Q: The target is the ADP-ribose pyrophosphatase YjhB: MPSNLPAQPSDSSGGQGLLPPDGYPVRDSGDAWVVGPNGARFWGRYGAAGLLVHDCARGVLLQHRVEWSHFGGTWGIPGGARHEGESAETAALREAHEEAGVPEDHLRLLFTEVLDLKYWSYVTVVTRVLTPFEPIAGDAESLELRWVALDDVLTLPLHPKFAESWPSLRARLDTVS

The starting minibinder is: DKNREMLEEYMDEKREGFRKYVEKSLGEIREAAGNGDYEEAPEKIQELRKQRKRFRRMMRGLEEIFRELD

The two are predicted to dock like this:
Amino acid sequence: MPSNLPAQPSDSSGGQGLLPPDGYPVRDSGDAWVVGPNGARFWGRYGAAGLLVHDCARGVLLQHRVEWSHFGGTWGIPGGARHEGESAETAALREAHEEAGVPEDHLRLLFTEVLDLKYWSYVTVVTRVLTPFEPIAGDAESLELRWVALDDVLTLPLHPKFAESWPSLRARLDTVS
Amino acid sequence: DKNREMLEEYMDEKREGFRKYVEKSLGEIREAAGNGDYEEAPEKIQELRKQRKRFRRMMRGLEEIFRELD
Repeated sequence: MPSNLPAQPSDSSGGQGLLPPDGYPVRDSGDAWVVGPNGARFWGRYGAAGLLVHDCARGVLLQHRVEWSHFGGTWGIPGGARHEGESAETAALREAHEEAGVPEDHLRLLFTEVLDLKYWSYVTVVTRVLTPFEPIAGDAESLELRWVALDDVLTLPLHPKFAESWPSLRARLDTVS
Repeated sequence: DKNREMLEEYMDEKREGFRKYVEKSLGEIREAAGNGDYEEAPEKIQELRKQRKRFRRMMRGLEEIFRELD
């Protein structure tokens, strides 16, 4: 599963899952392009989800894309295509664990923000760190992971779709604090 | 089908992006070497090797997905 793959506007990637019970059904990975009416393409038959991780002391966890990729040199959040039947929260946590070593049990869910295009959707799952951890880069397209203070996020070259979402995400983060 | 074609196009776009990166990196290496910068040129060579390994790993992952679409 290429968590970083063509999820240019909607980044992705899996992670540490719970062991399934006996007889756990095999799920469709959701790996496929979805094409919108304007020819725009999005990755994930069942939509995509990403994880915004907020540490009150250090800011939000962003990943820096390698220069040679689409939107090279930009910063965004870990995420990826949802599996069949997988909630957005589970997908975002799985992807963040795989891409950035984010431990699910160190976080508290704050809220979600949905981009619903009808034919495809992206869910930003926003969490807060309860127990500090050090992220570990886990995919080939990430140059580095960095905690970025909220006021500094817009000073970075952001992935275009993350940049579009940030003002709303920031306003809601300020509200729940 | 369309999904396979779109993935092939995406992979080609990645190859082109990496090719441009290599050209830029080689130019920077030549400039550093021409200036006699014995620290900068080897560091840039090592960085290029690291990025090539990352690129190869990514392409292997894309090939796996391509096979799954079959």

A: All structures and binding changes here are computed predictions, not measurements.

Q: What does L7K+E9A+R54S+R57K do, changing two positions in each binder helix?

A: The starting binder has no reliable placement, so the old residues have no known partners. The variant is predicted to diminish binding. It also lacks a dependable pose, leaving no contacts to explain why.

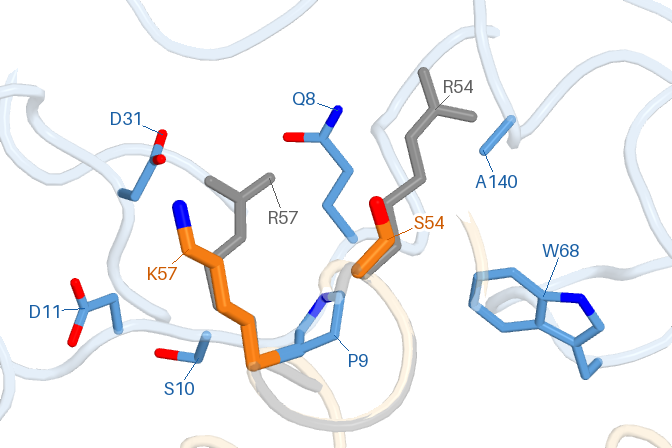
R54S and R57K near target D31, W68 and A140, with the old binder overlaid on the new pose, old side chains gray, new ones orange and target residues blue. The close-ups each come from a single predicted structure, whose polar contacts are dashed; the text goes by what most predictions agree on, which may be fewer bonds.

Q: And N3Q+I65H, near the binder's two ends?

A: The modelled interface deteriorates. Neither this variant nor the start docks convincingly, so the cause is unclear.

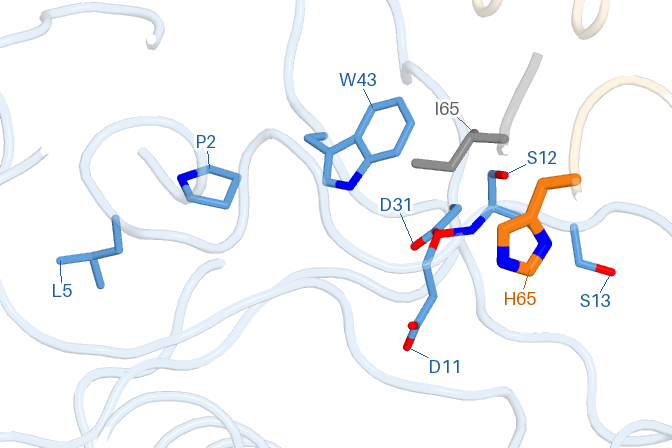
I65H with target D11, D31 and W43.

Q: What about G17E+R57W, one mutation per helix?

A: That is predicted to destabilize the complex. It adds an acid and a bulky ring, but neither has an identifiable partner.

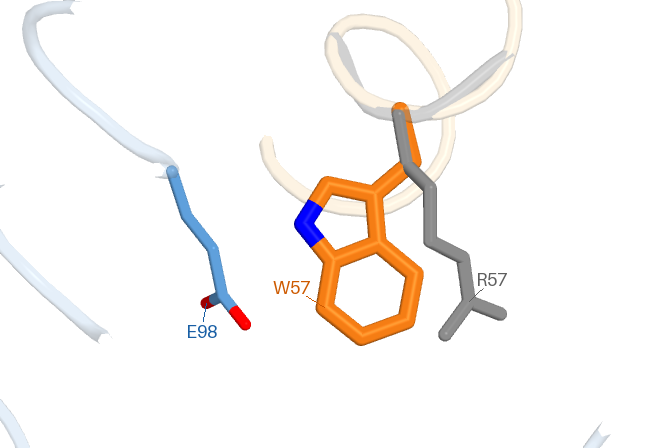
R57W with target E98, the old binder overlaid on the new pose.

Q: L7A+F18A trims two hydrophobic side chains in helix 1. What follows?

A: Predicted binding diminishes, and the binder's position remains uncertain.

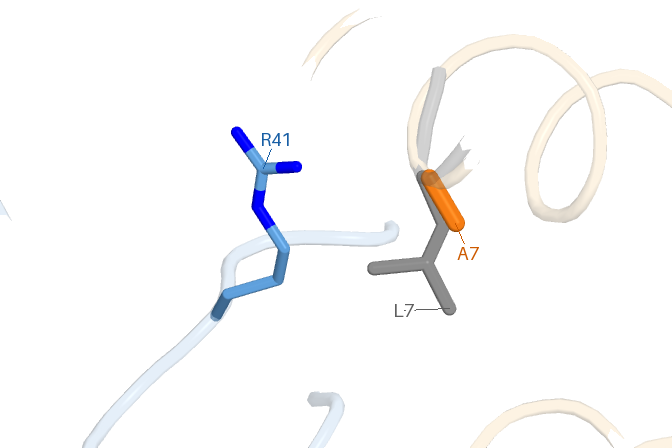
L7A with target R41, the old binder overlaid on the new pose.

Q: How does N3Q+M6L+E13M+R54L fare?

A: The modelled interface deteriorates, still without a settled pose. No single mutation can be blamed, and the start remains the current lead.

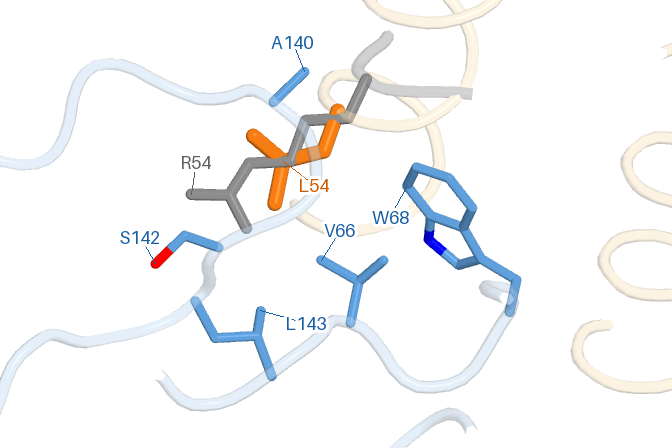
R54L with target V66, W68 and L143.

Q: And M6L+G17N, both in helix 1?

A: This is predicted to boost binding greatly, and becomes the current lead. A credible pose emerges, with binder L6 against target W33 and binder N17 against target W68. Leucine suits an aromatic surface, while replacing glycine adds a side chain and may steady the helix. M6L also appeared in the previous variant, so it does not guarantee a gain.

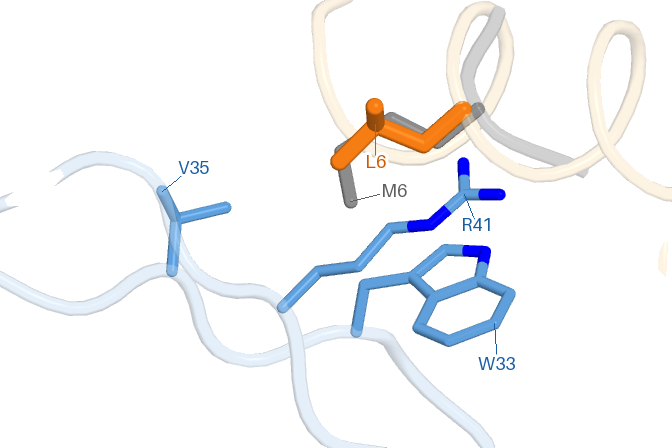
M6L with target W33, V35 and R41.

Q: What about N3M+Q51F? Binder N3 touches target A32 and W33, hydrogen-bonding to the latter's backbone; binder Q51 hydrogen-bonds to target W68.

A: The pair is predicted to destabilize the complex severely. The pose becomes unreliable, plausibly because neither nonpolar replacement can keep those bonds.

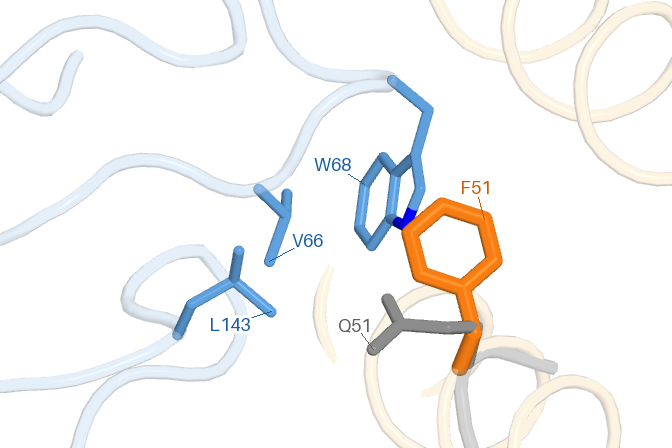
Q51F with target V66, W68 and L143, overlaid on the earlier pose.

Q: In L7A+E64I, binder L7 only grazes target W33, and binder E64 target P9. Does changing them matter?

A: Predicted binding is essentially unchanged, and the current lead stays. Binder A7 still brushes W33, I64 has no consistent partner, and binder F66 now meets target W43. Both old contacts seem peripheral.

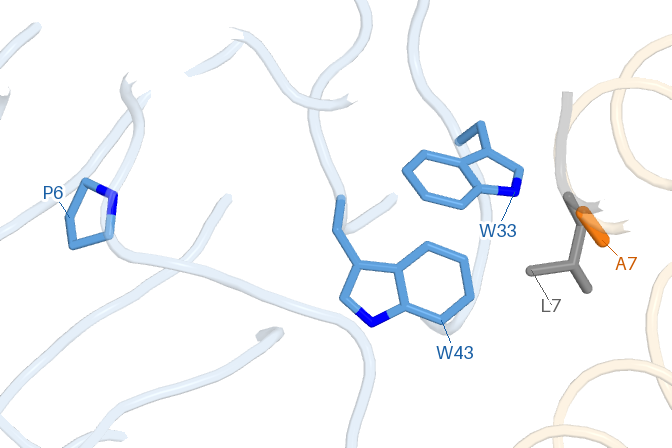
L7A with target P6, W33 and W43.

Q: How about L62V+I65Y in helix 2? Binder L62 rests on target P6, and binder I65 on target D31 and W43.

A: The modelled interface deteriorates. V62 loses steady contact and Y65 merely skims D31. Elsewhere, binder Y10 gains a hydrogen bond to target H70, while binder K14 packs against target W68 and E141 and escapes the like charge of target R65. The packing lost in helix 2 apparently outweighs these gains.

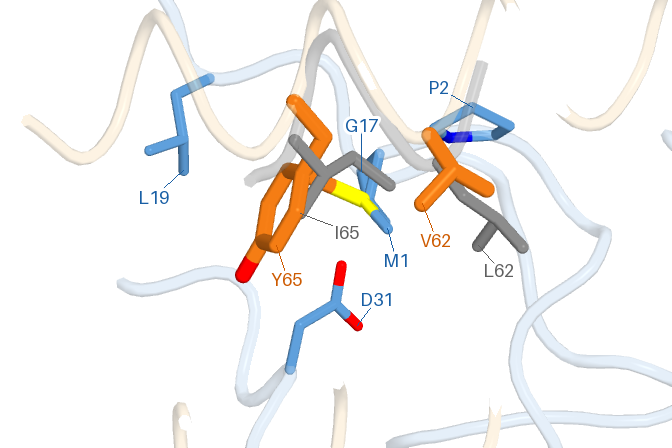
I65Y and L62V with target P2, L19 and D31, the old binder overlaid on the new pose.

Q: Next is N3Q+Y10D. Binder N3 bonds to the backbone of target W33, and binder Y10 lies against target P6, W33 and H70.

A: Predicted binding diminishes sharply, and no trustworthy pose remains. Glutamine retains an amide, so the likelier cause is exchanging a broad ring for a short, charged aspartate.

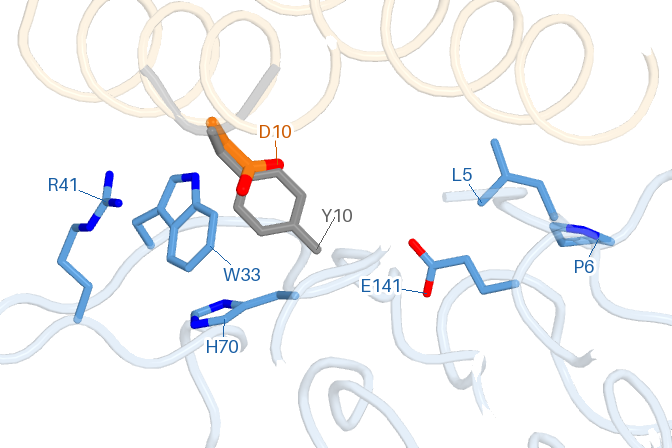
Y10D with target P6, W33 and H70.

Q: What of K14H+F18N+R57Q+L69A? Binder K14 forms a salt bridge with target E141, hydrogen-bonds to S69, touches H70 and sits near R65. Binder F18 meets target W68, binder R57 meets target A140, and binder L69 brushes target D31 and A32.

A: The modelled interface deteriorates badly, leaving the placement uncertain. Mostly neutral histidine would weaken the salt bridge, and asparagine offers tryptophan little hydrophobic surface; either could contribute.

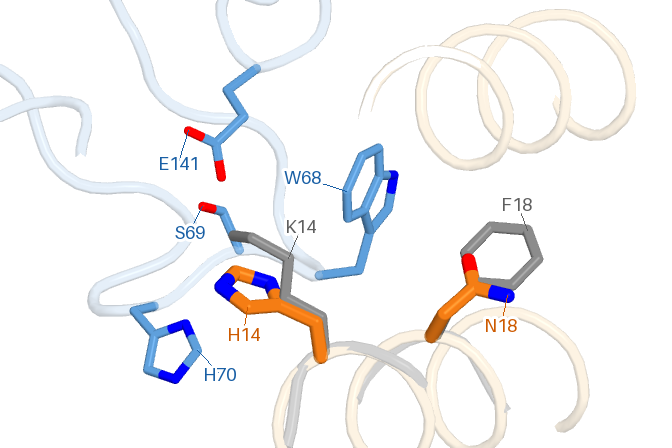
K14H and F18N with target W68, H70 and E141, overlaid on the earlier pose.

Q: And L6V+E64Q? Binder L6 leans on target W33, while binder E64 hardly reaches target P9.

A: It is predicted to destabilize the complex greatly, with no dependable pose. Since position 64 tolerated isoleucine, suspicion falls on valine, which is shorter than leucine and less suited to helices.

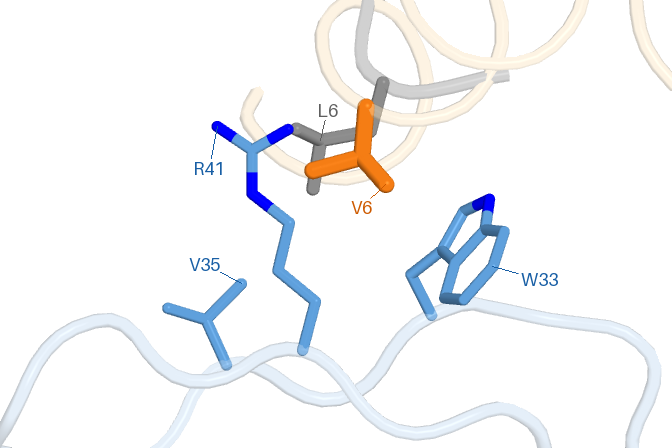
L6V with target W33, V35 and R41.

Q: Consider L6Y+E13D+K24F+R54K. Besides L6's contact, binder E13 pairs with target R41 and hydrogen-bonds to H70. Binder K24 pairs with target E67, and binder R54 touches target L143 and bonds to the S142 backbone.

A: Predicted binding diminishes steeply, and the docking becomes unreliable. Tyrosine may crowd the site, aspartate may fall short, phenylalanine cannot form a salt bridge, and lysine offers fewer hydrogen bonds than arginine. These effects cannot be separated.

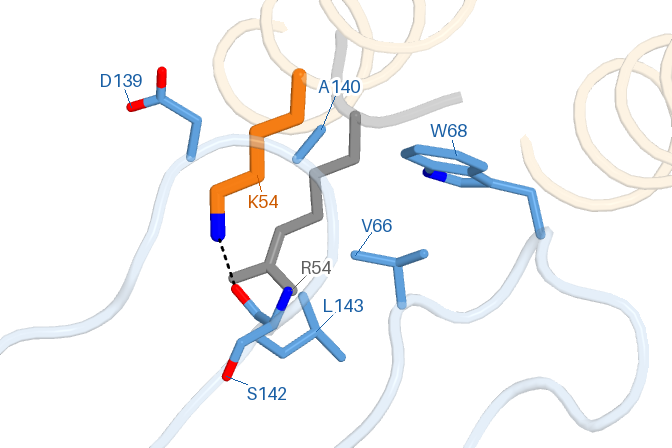
R54K with target W68, S142 and L143.

Q: What happens with L6M+E13K+F55A+E68S? Binder L6 and E13 have those same partners, binder F55 lies against target W68, and binder E68 has no regular contact.

A: The modelled interface deteriorates greatly and loses its defined pose. Plausibly, binder K13 repels target R41 and alanine leaves W68 less covered. Restoring methionine at position 6 may also cost something.

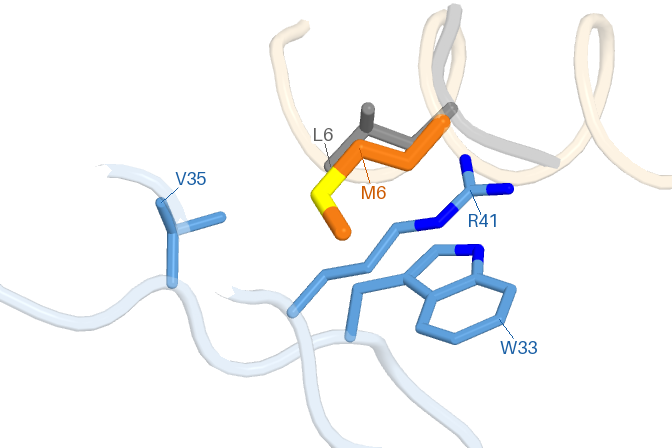
L6M with target W33, V35 and R41, overlaid on the earlier pose.

Q: And N3Q+R4K+F18M+M58V? Binder N3 contacts target A32 and W33, while binder R4 has no steady partner. Binder F18 and M58 both touch target W68, with M58 also reaching A140 and E141.

A: This is predicted to stabilize the complex, and becomes the current lead. Q3 preserves the contacts and backbone bond, K4 stays free, M18 keeps W68, and V58 keeps W68 and E141. Binder N17 gains a hydrogen bond to the W68 backbone. Less bulk may let the helices settle closer, though no mutation is isolated.

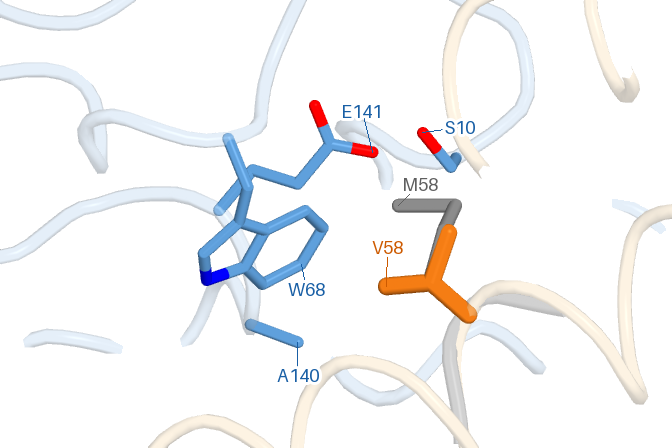
M58V with target W68, A140 and E141, the old binder overlaid on the new pose.

Q: What about L7Q+F66Y? Binder L7 just brushes target W33, and binder F66 has no consistent contact.

A: The pair is predicted to boost binding and is carried forward. Binder Q7 hydrogen-bonds to target W33, which leucine's side chain cannot do, while Y66 remains unengaged. Binder L6 adds target V35 and binder R54 bonds to the target A140 backbone, although binder E9 loses its salt bridge to target R41. Glutamine is the likelier contributor, but both changed together.

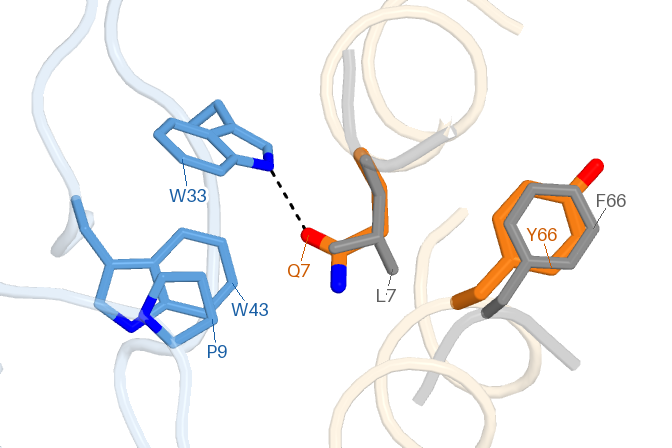
L7Q and F66Y with target P9, W33 and W43.

Q: Which design is best overall?

A: That last variant, predicted to bind far better than the start: DKQKELQEEYMDEKRENMRKYVEKSLGEIREAAGNGDYEEAPEKIQELRKQRKRFRRVMRGLEEIYRELD

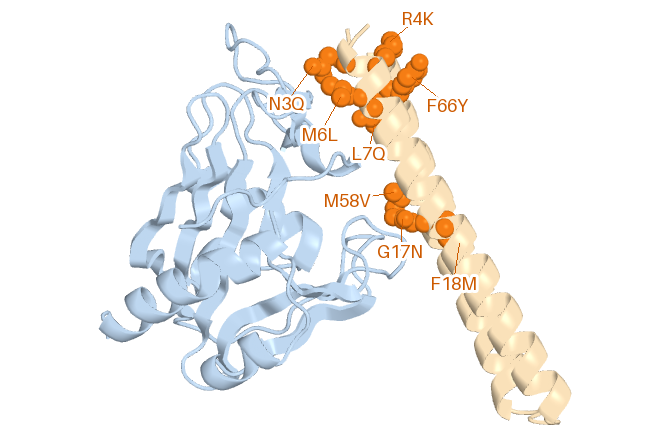
The final complex, target pale blue and binder pale orange, with side chains that differ from the start as orange spheres.

Q: What does this target want from a binder?

A: The predictions favor covering two target tryptophans. Around W33, binder position 6 suits leucine, 10 an aromatic ring, and 3 and 7 hydrogen-bonding amides. Around W68, they favor nonpolar binder M18, F55 and V58, aromatic Y21, and polar N17 and Q51.

Binder E13, K14 and K24 complement the charges of target R41, E141 and E67, respectively. Binder R54 bonds to the target backbone at A140 and S142, while binder L62 and I65 cover target P9, with I65 also reaching W43.

The predictions argue against replacing L6, stripping the rings at 10 or 55, disrupting the salt bridges, making the amides nonpolar, or disturbing L62 and I65, though each warning rests on mutations made in combination.